A minibinder against a bacterial adenine-specific DNA methyltransferase

The target was a bacterial site-specific, adenine-specific DNA methyltransferase, or a domain of one: MSSGLWDEIGARMRSHGYMKGVERTVERVRRNGEIFTPTDLVIEMIREIPLNDLGPGRTVLDPACGDGQFLVAAKWVKILHHGMREADALTDIYGIDIMRDNVELCRLRLGGGTIVVGDTLQPMRRLREQSEEDRRTMLALFGDSTEPQTLSDFADEELAVS

The starting binder had 90 residues: MRRKKGSLDVVAHIDDEGDLTVILRVDKIVVILPLKHVPKPLSSKYLEKIVEVLRKIFKRLGKVDLDEEELRKILEEEFEKAEKEFEERR

In the starting model, the binder's third strand paired with the target strand carrying Thr59 and Leu61. On one side, the binder's sheet covered target Met45, Ile49 and Phe70. On the other, its first helix lay against target Thr120, Leu121, Leu141 and Phe142. All structures and binding effects here were computed, and none was measured.

The first variant carried I23L, in the binder's second strand, where isoleucine rested on target Met45 and Ile49. It ranked far worse than the starting design, and no reliable binding pose emerged. Leucine is the same size but branches farther from the backbone, so this spot may depend on isoleucine's shape or its preference for strands.

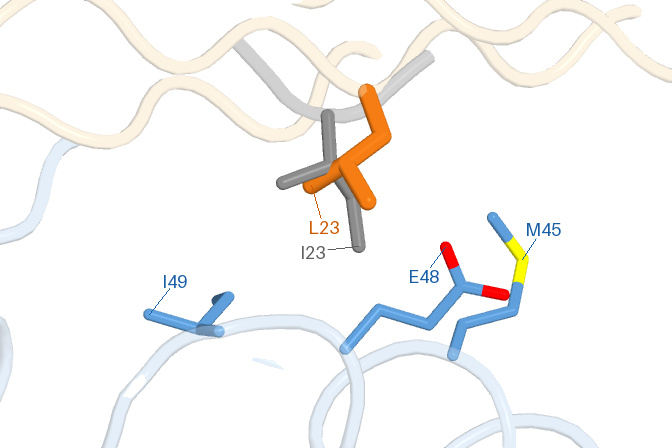
I23L beside target Met45, Glu48 and Ile49, with the old side chain gray, the new one orange and target residues blue. The close-ups each come from a single predicted structure, whose polar contacts are dashed; the text counts only contacts that most of the models share.

Next came R60N, in the binder's first helix. The arginine touched target Leu141 and hydrogen-bonded to the backbone of Ala140 and Gly143. Predicted affinity was much higher, and this variant became the current lead. Asparagine bonded to the backbone of Leu141 and Gly143, while binder Lys49 gained a bond to the backbone of target Leu121 and binder Leu61 reached target Thr59 and Tyr94. The shorter side chain probably let the helix settle more snugly.

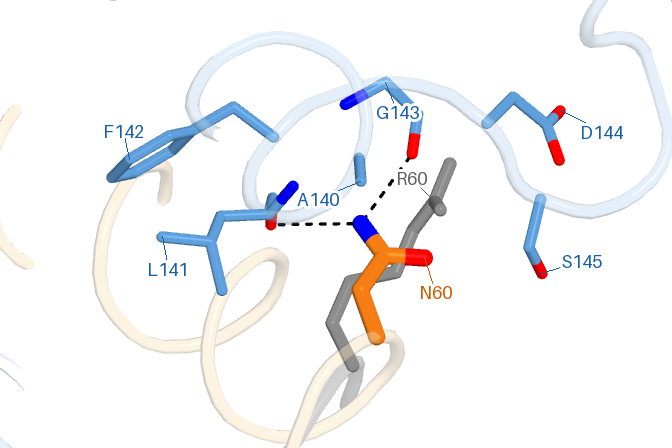
R60N with the target stretch from Ala140 to Ser145.

K28Q and I29N were tried together at the entry to the binder's third strand. Lys28 lay against target Arg58 and paired with the backbone of Thr59, whose side of the strand Ile29 also touched. The pair scored far below the current lead. Glutamine kept the lysine's contacts, while asparagine traded packing on Thr59 for a hydrogen bond. Asparagine may suit a strand poorly, though neither replacement was tested alone.

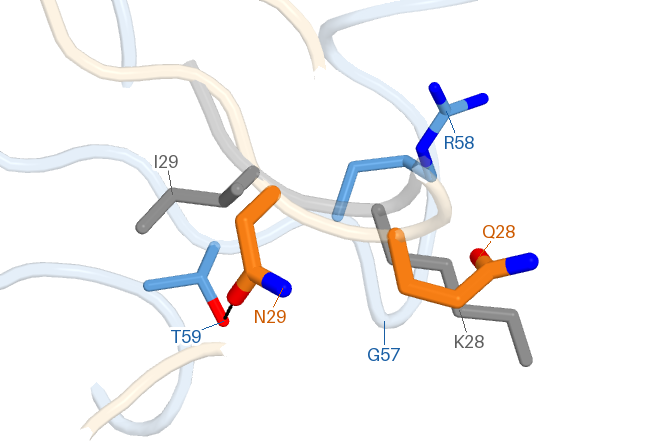
K28Q and I29N near target Gly57, Arg58 and Thr59.

Another variant combined H13W, D27W and I57R. Binder His13 touched target Met45, Asp27 had a backbone hydrogen bond with Arg58, and Ile57 met target Leu61 and Phe142. It ranked far lower, with no dependable pose. Two bulky rings and a charge at a nonpolar contact arrived at once, so the cause remained unclear.

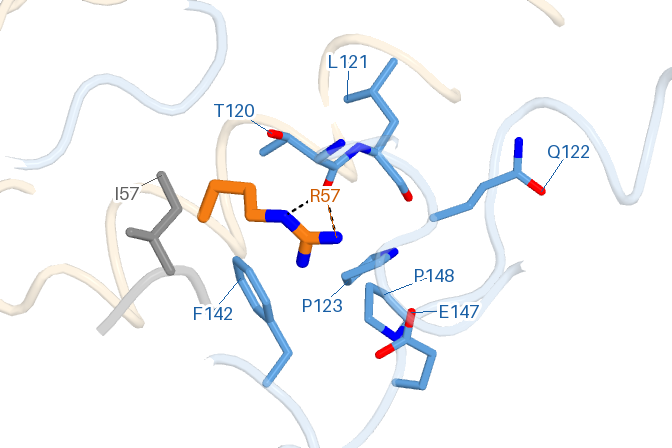
I57R among target residues including Thr120, Leu121 and Phe142.

D15W, P34Y and K56I replaced binder residues that touched, respectively, target Leu41, Asp62 with Ala64, and Phe142. This variant underperformed badly in silico. Trp15 and Ile56 kept their partners, but Tyr34 lay on Phe70 and the pose shifted. The bonds from binder Lys49 and Asn60 to the backbone of target Leu121 and Leu141 disappeared, which may explain the drop.

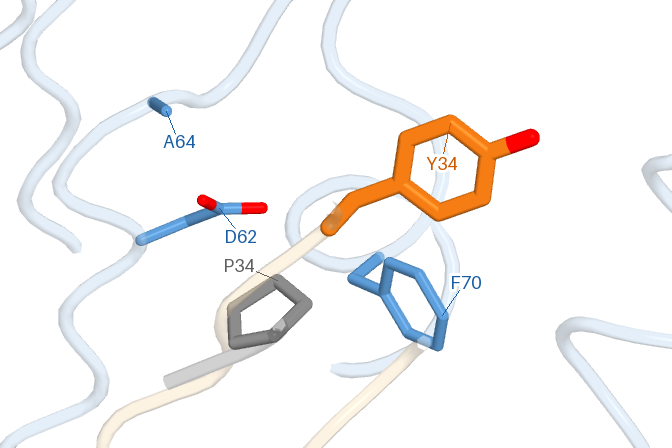
P34Y with target Asp62, Ala64 and Phe70.

V53T changed a valine in the binder's first helix that packed against target Thr120 and Phe142. It ranked worse than the current lead. Threonine only grazed that patch, and binder Leu61 lost its hold on target Thr59, Leu61 and Tyr94. A hydroxyl in place of a methyl probably suited this largely nonpolar surface less well.

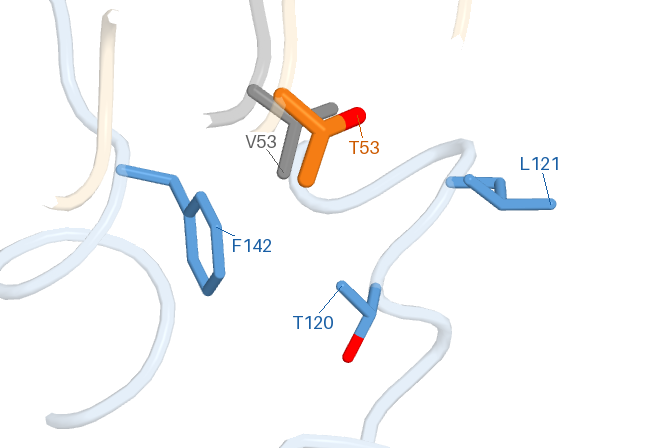
V53T facing target Thr120, Leu121 and Phe142.

I57R was then paired with N60H. Binder Ile57 sat on target Leu61 and Phe142, and Asn60 bonded to the backbone of Leu141 and Gly143. The ranking was essentially unchanged, and the current lead stayed. In a shifted pose, Arg57 touched target Met124 and bonded to the backbone of Phe142, while His60 bonded to Tyr94. New contacts apparently balanced lost ones, so arginine at 57 could be accommodated in at least one setting.

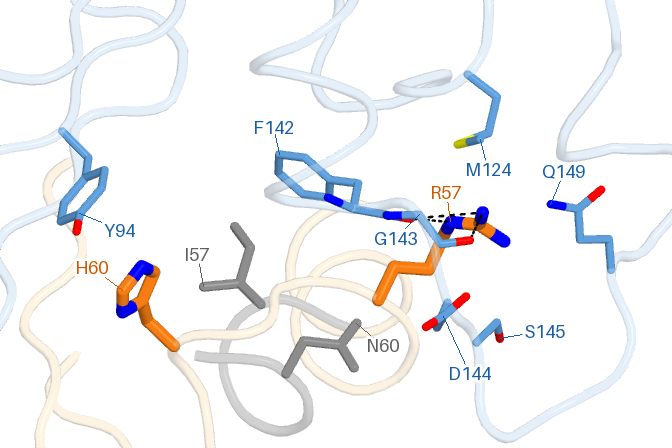
I57R and N60H with target residues including Tyr94, Met124 and Phe142, the earlier binder superimposed on the new pose.

T21I and V30T altered the binder's second and third strands. Thr21 touched target Met45, while Val30 touched Ile49 and Asp53 and paired with the backbone of Thr59 and Leu61. The variant scored above the current lead and took its place. Ile21 spanned target Leu41, Met45 and Phe70, and Thr30 kept the strand pairing but gave up the packing. Fuller coverage of the hydrophobic patch is a plausible reason, although the two effects were not separated.

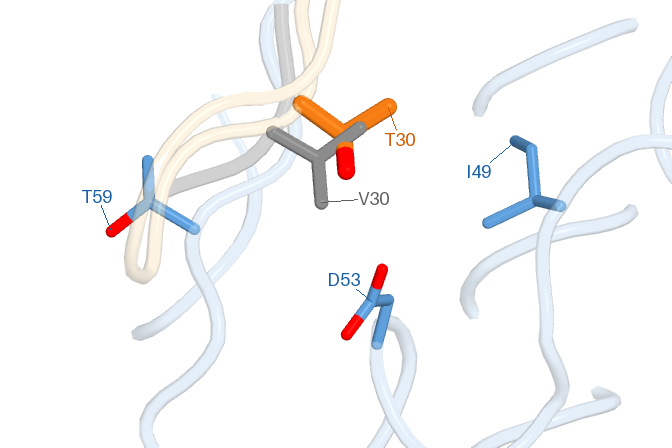
V30T near target Ile49, Asp53 and Thr59.

V11Y came with D27G. Val11, in the binder's first strand, only brushed target Glu48, and Asp27 had its backbone bond with Arg58. Predicted affinity was about the same, and neither replacement was kept. Tyrosine lay across Met45 and Glu48, while glycine nearly lost touch with Arg58. A gain and a loss may have cancelled, or both may have mattered little.

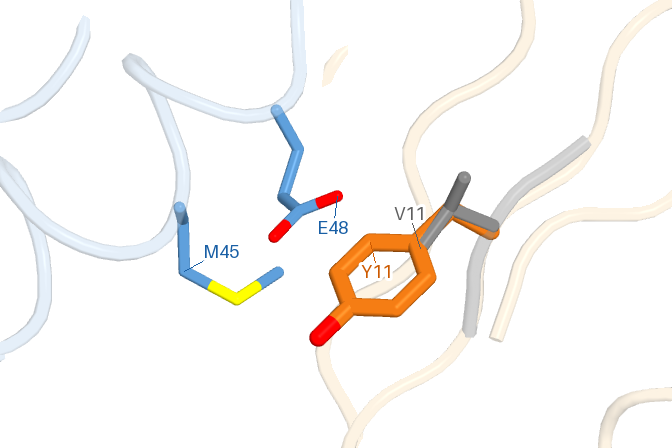
V11Y beside target Met45 and Glu48.

E17R reversed the charge of a binder loop residue with no lasting target contact. It ranked level with the current lead and was not adopted. Arginine bonded to the backbone of target Phe36, but such a peripheral bond may barely repay the cost of displacing water and ordering a long side chain.

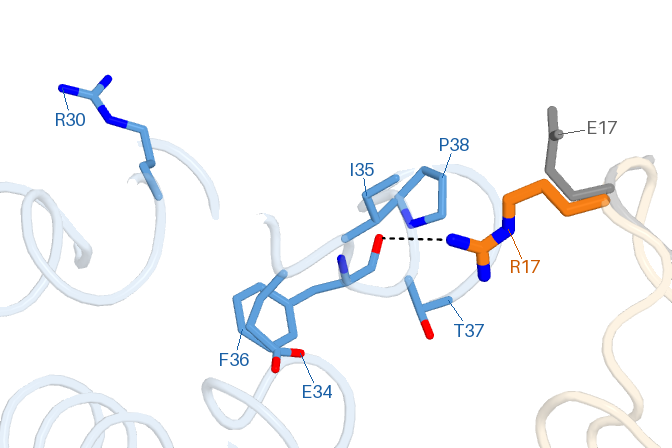
E17R near target Arg30 and the stretch from Glu34 to Pro38.

H13R, T30I and V53I were made together. Binder His13 touched target Met45, Thr30 supplied strand pairing, and Val53 met Thr120, Leu121 and Phe142. The variant ranked far worse. Arg13 formed a salt bridge with target Glu44 and Ile30 packed against Ile49, Asp53 and Leu54, but Ile53 no longer met Phe142, and binder Pro34 left Phe70. The larger side chains may have disturbed a close fit, with no single one clearly responsible.

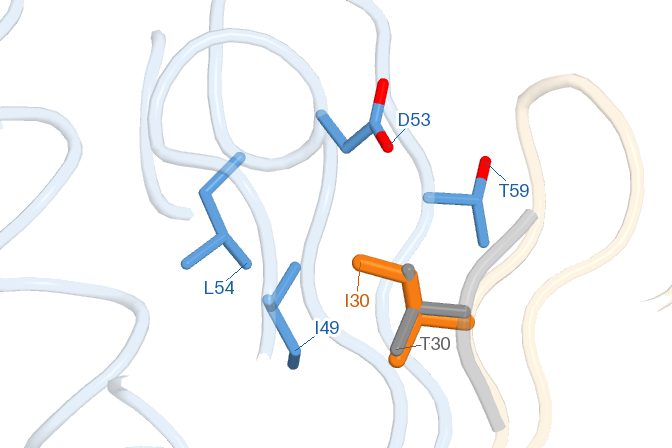
T30I with target Ile49, Asp53, Leu54 and Thr59.

I50S replaced an isoleucine in the binder's first helix that scarcely reached target Leu121. Predicted affinity was much lower. Serine made no steady target contact, but so small a change at the interface hardly explains the result. Ile50 may instead support the binder's own core and hold the helix in position.

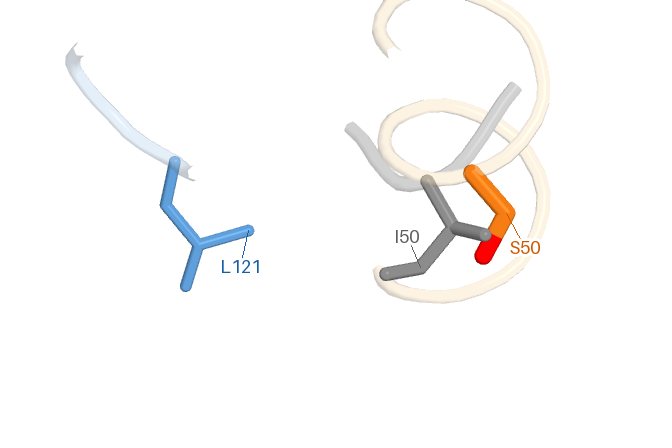
I50S near target Leu121.

In the binder's third strand, I32M changed a residue that touched target Phe70 and paired with the backbone of Leu61. It scored below the current lead. Methionine kept both contacts and also reached target Ile46 and Val60, while binder Pro34 lost Phe70. A flexible, unbranched side chain may have braced the strand less well, despite its longer reach.

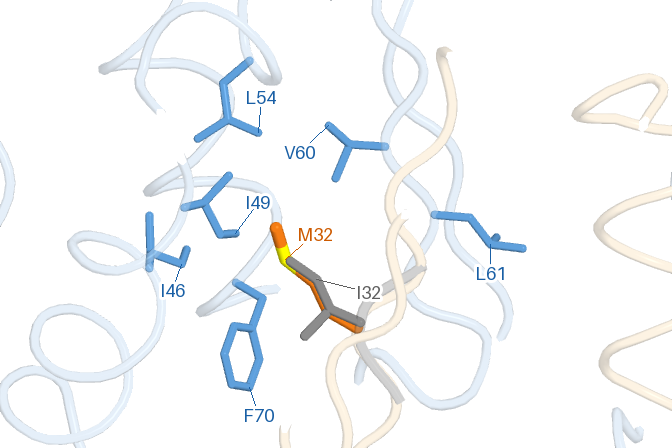
I32M among target residues including Ile46, Val60, Leu61 and Phe70.

M1L, V11Y and L33W formed the next variant. Binder Met1 had no steady target contact, Val11 grazed target Glu48, and Leu33 rested on Pro63. It outperformed the current lead in silico, and all three were carried forward. Leu1 stayed clear of the target, Tyr11 covered Met45 and Glu48, and Trp33 stretched from Pro63 to Thr120 and Leu121. The broad indole may have helped by bridging the target's strand and loop regions, but its share was not isolated.

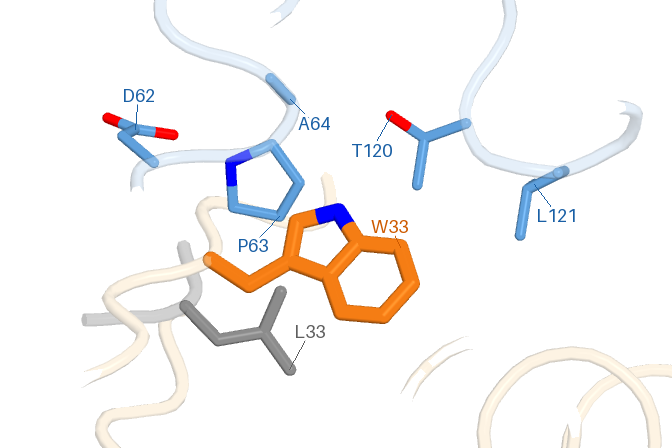
L33W with target Asp62, Pro63, Ala64, Thr120 and Leu121.

W33Y then exchanged that tryptophan, lying on target Pro63, Thr120 and Leu121, for a smaller ring. The two ranked about equally, and tryptophan stayed. Tyrosine touched Pro63, Ala64 and Thr120, and binder Ile57 regained a contact with Pro63. Either aromatic ring seemed able to fill the space.

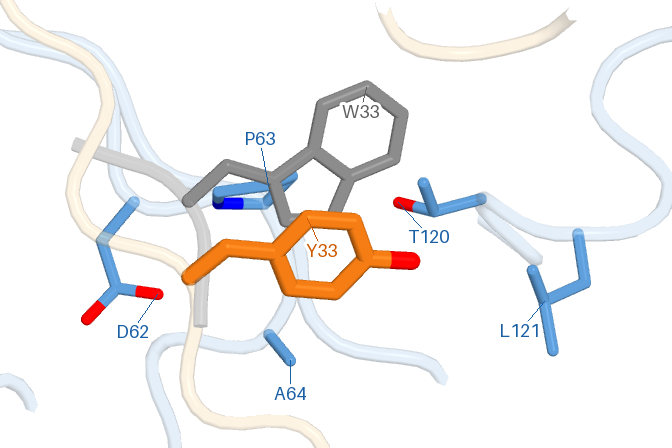
W33Y with target Asp62, Pro63, Ala64, Thr120 and Leu121.

The best design overall carried M1L, V11Y, T21I, V30T, L33W and R60N. It ranked far above the start, and its interface was predicted with confidence: LRRKKGSLDVYAHIDDEGDLIVILRVDKITVIWPLKHVPKPLSSKYLEKIVEVLRKIFKNLGKVDLDEEELRKILEEEFEKAEKEFEERR

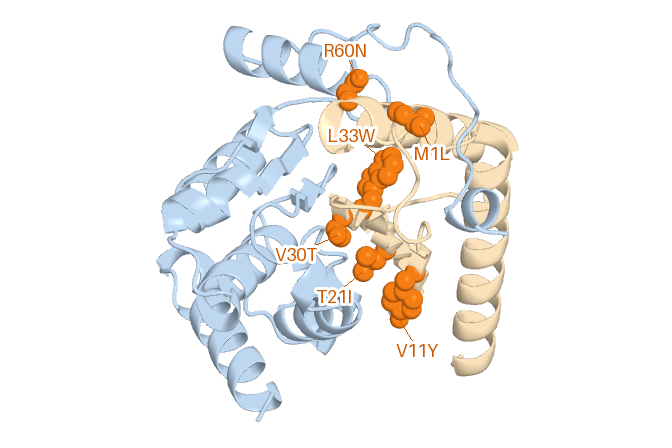
The whole final complex, with the target pale blue, the binder pale orange and side chains that differ from the start as orange spheres.

For this target, the predictions favored a binder whose residues 28, 30 and 32 paired with the backbone of target Thr59 and Leu61. They favored isoleucines at binder 23 and 32 over the patch around target Met45, Ile49 and Phe70, and probably one at 21 too. Tryptophan or tyrosine suited binder 33, over target Pro63. In the binder's helix, they favored isoleucine at 50, valine at 53 against target Thr120, Leu121 and Phe142, and a short asparagine at 60 bonding to the backbone near target Leu141.

They disfavored leucine at binder 23, methionine at 32, and small polar residues at 50 and 53. Variants that disturbed Lys28 with Ile29, or Pro34 among other positions, also fared poorly. Extra contacts alone were no guarantee of higher predicted affinity, as the new hydrogen bond at binder 17 and the longer side chain at 32 showed.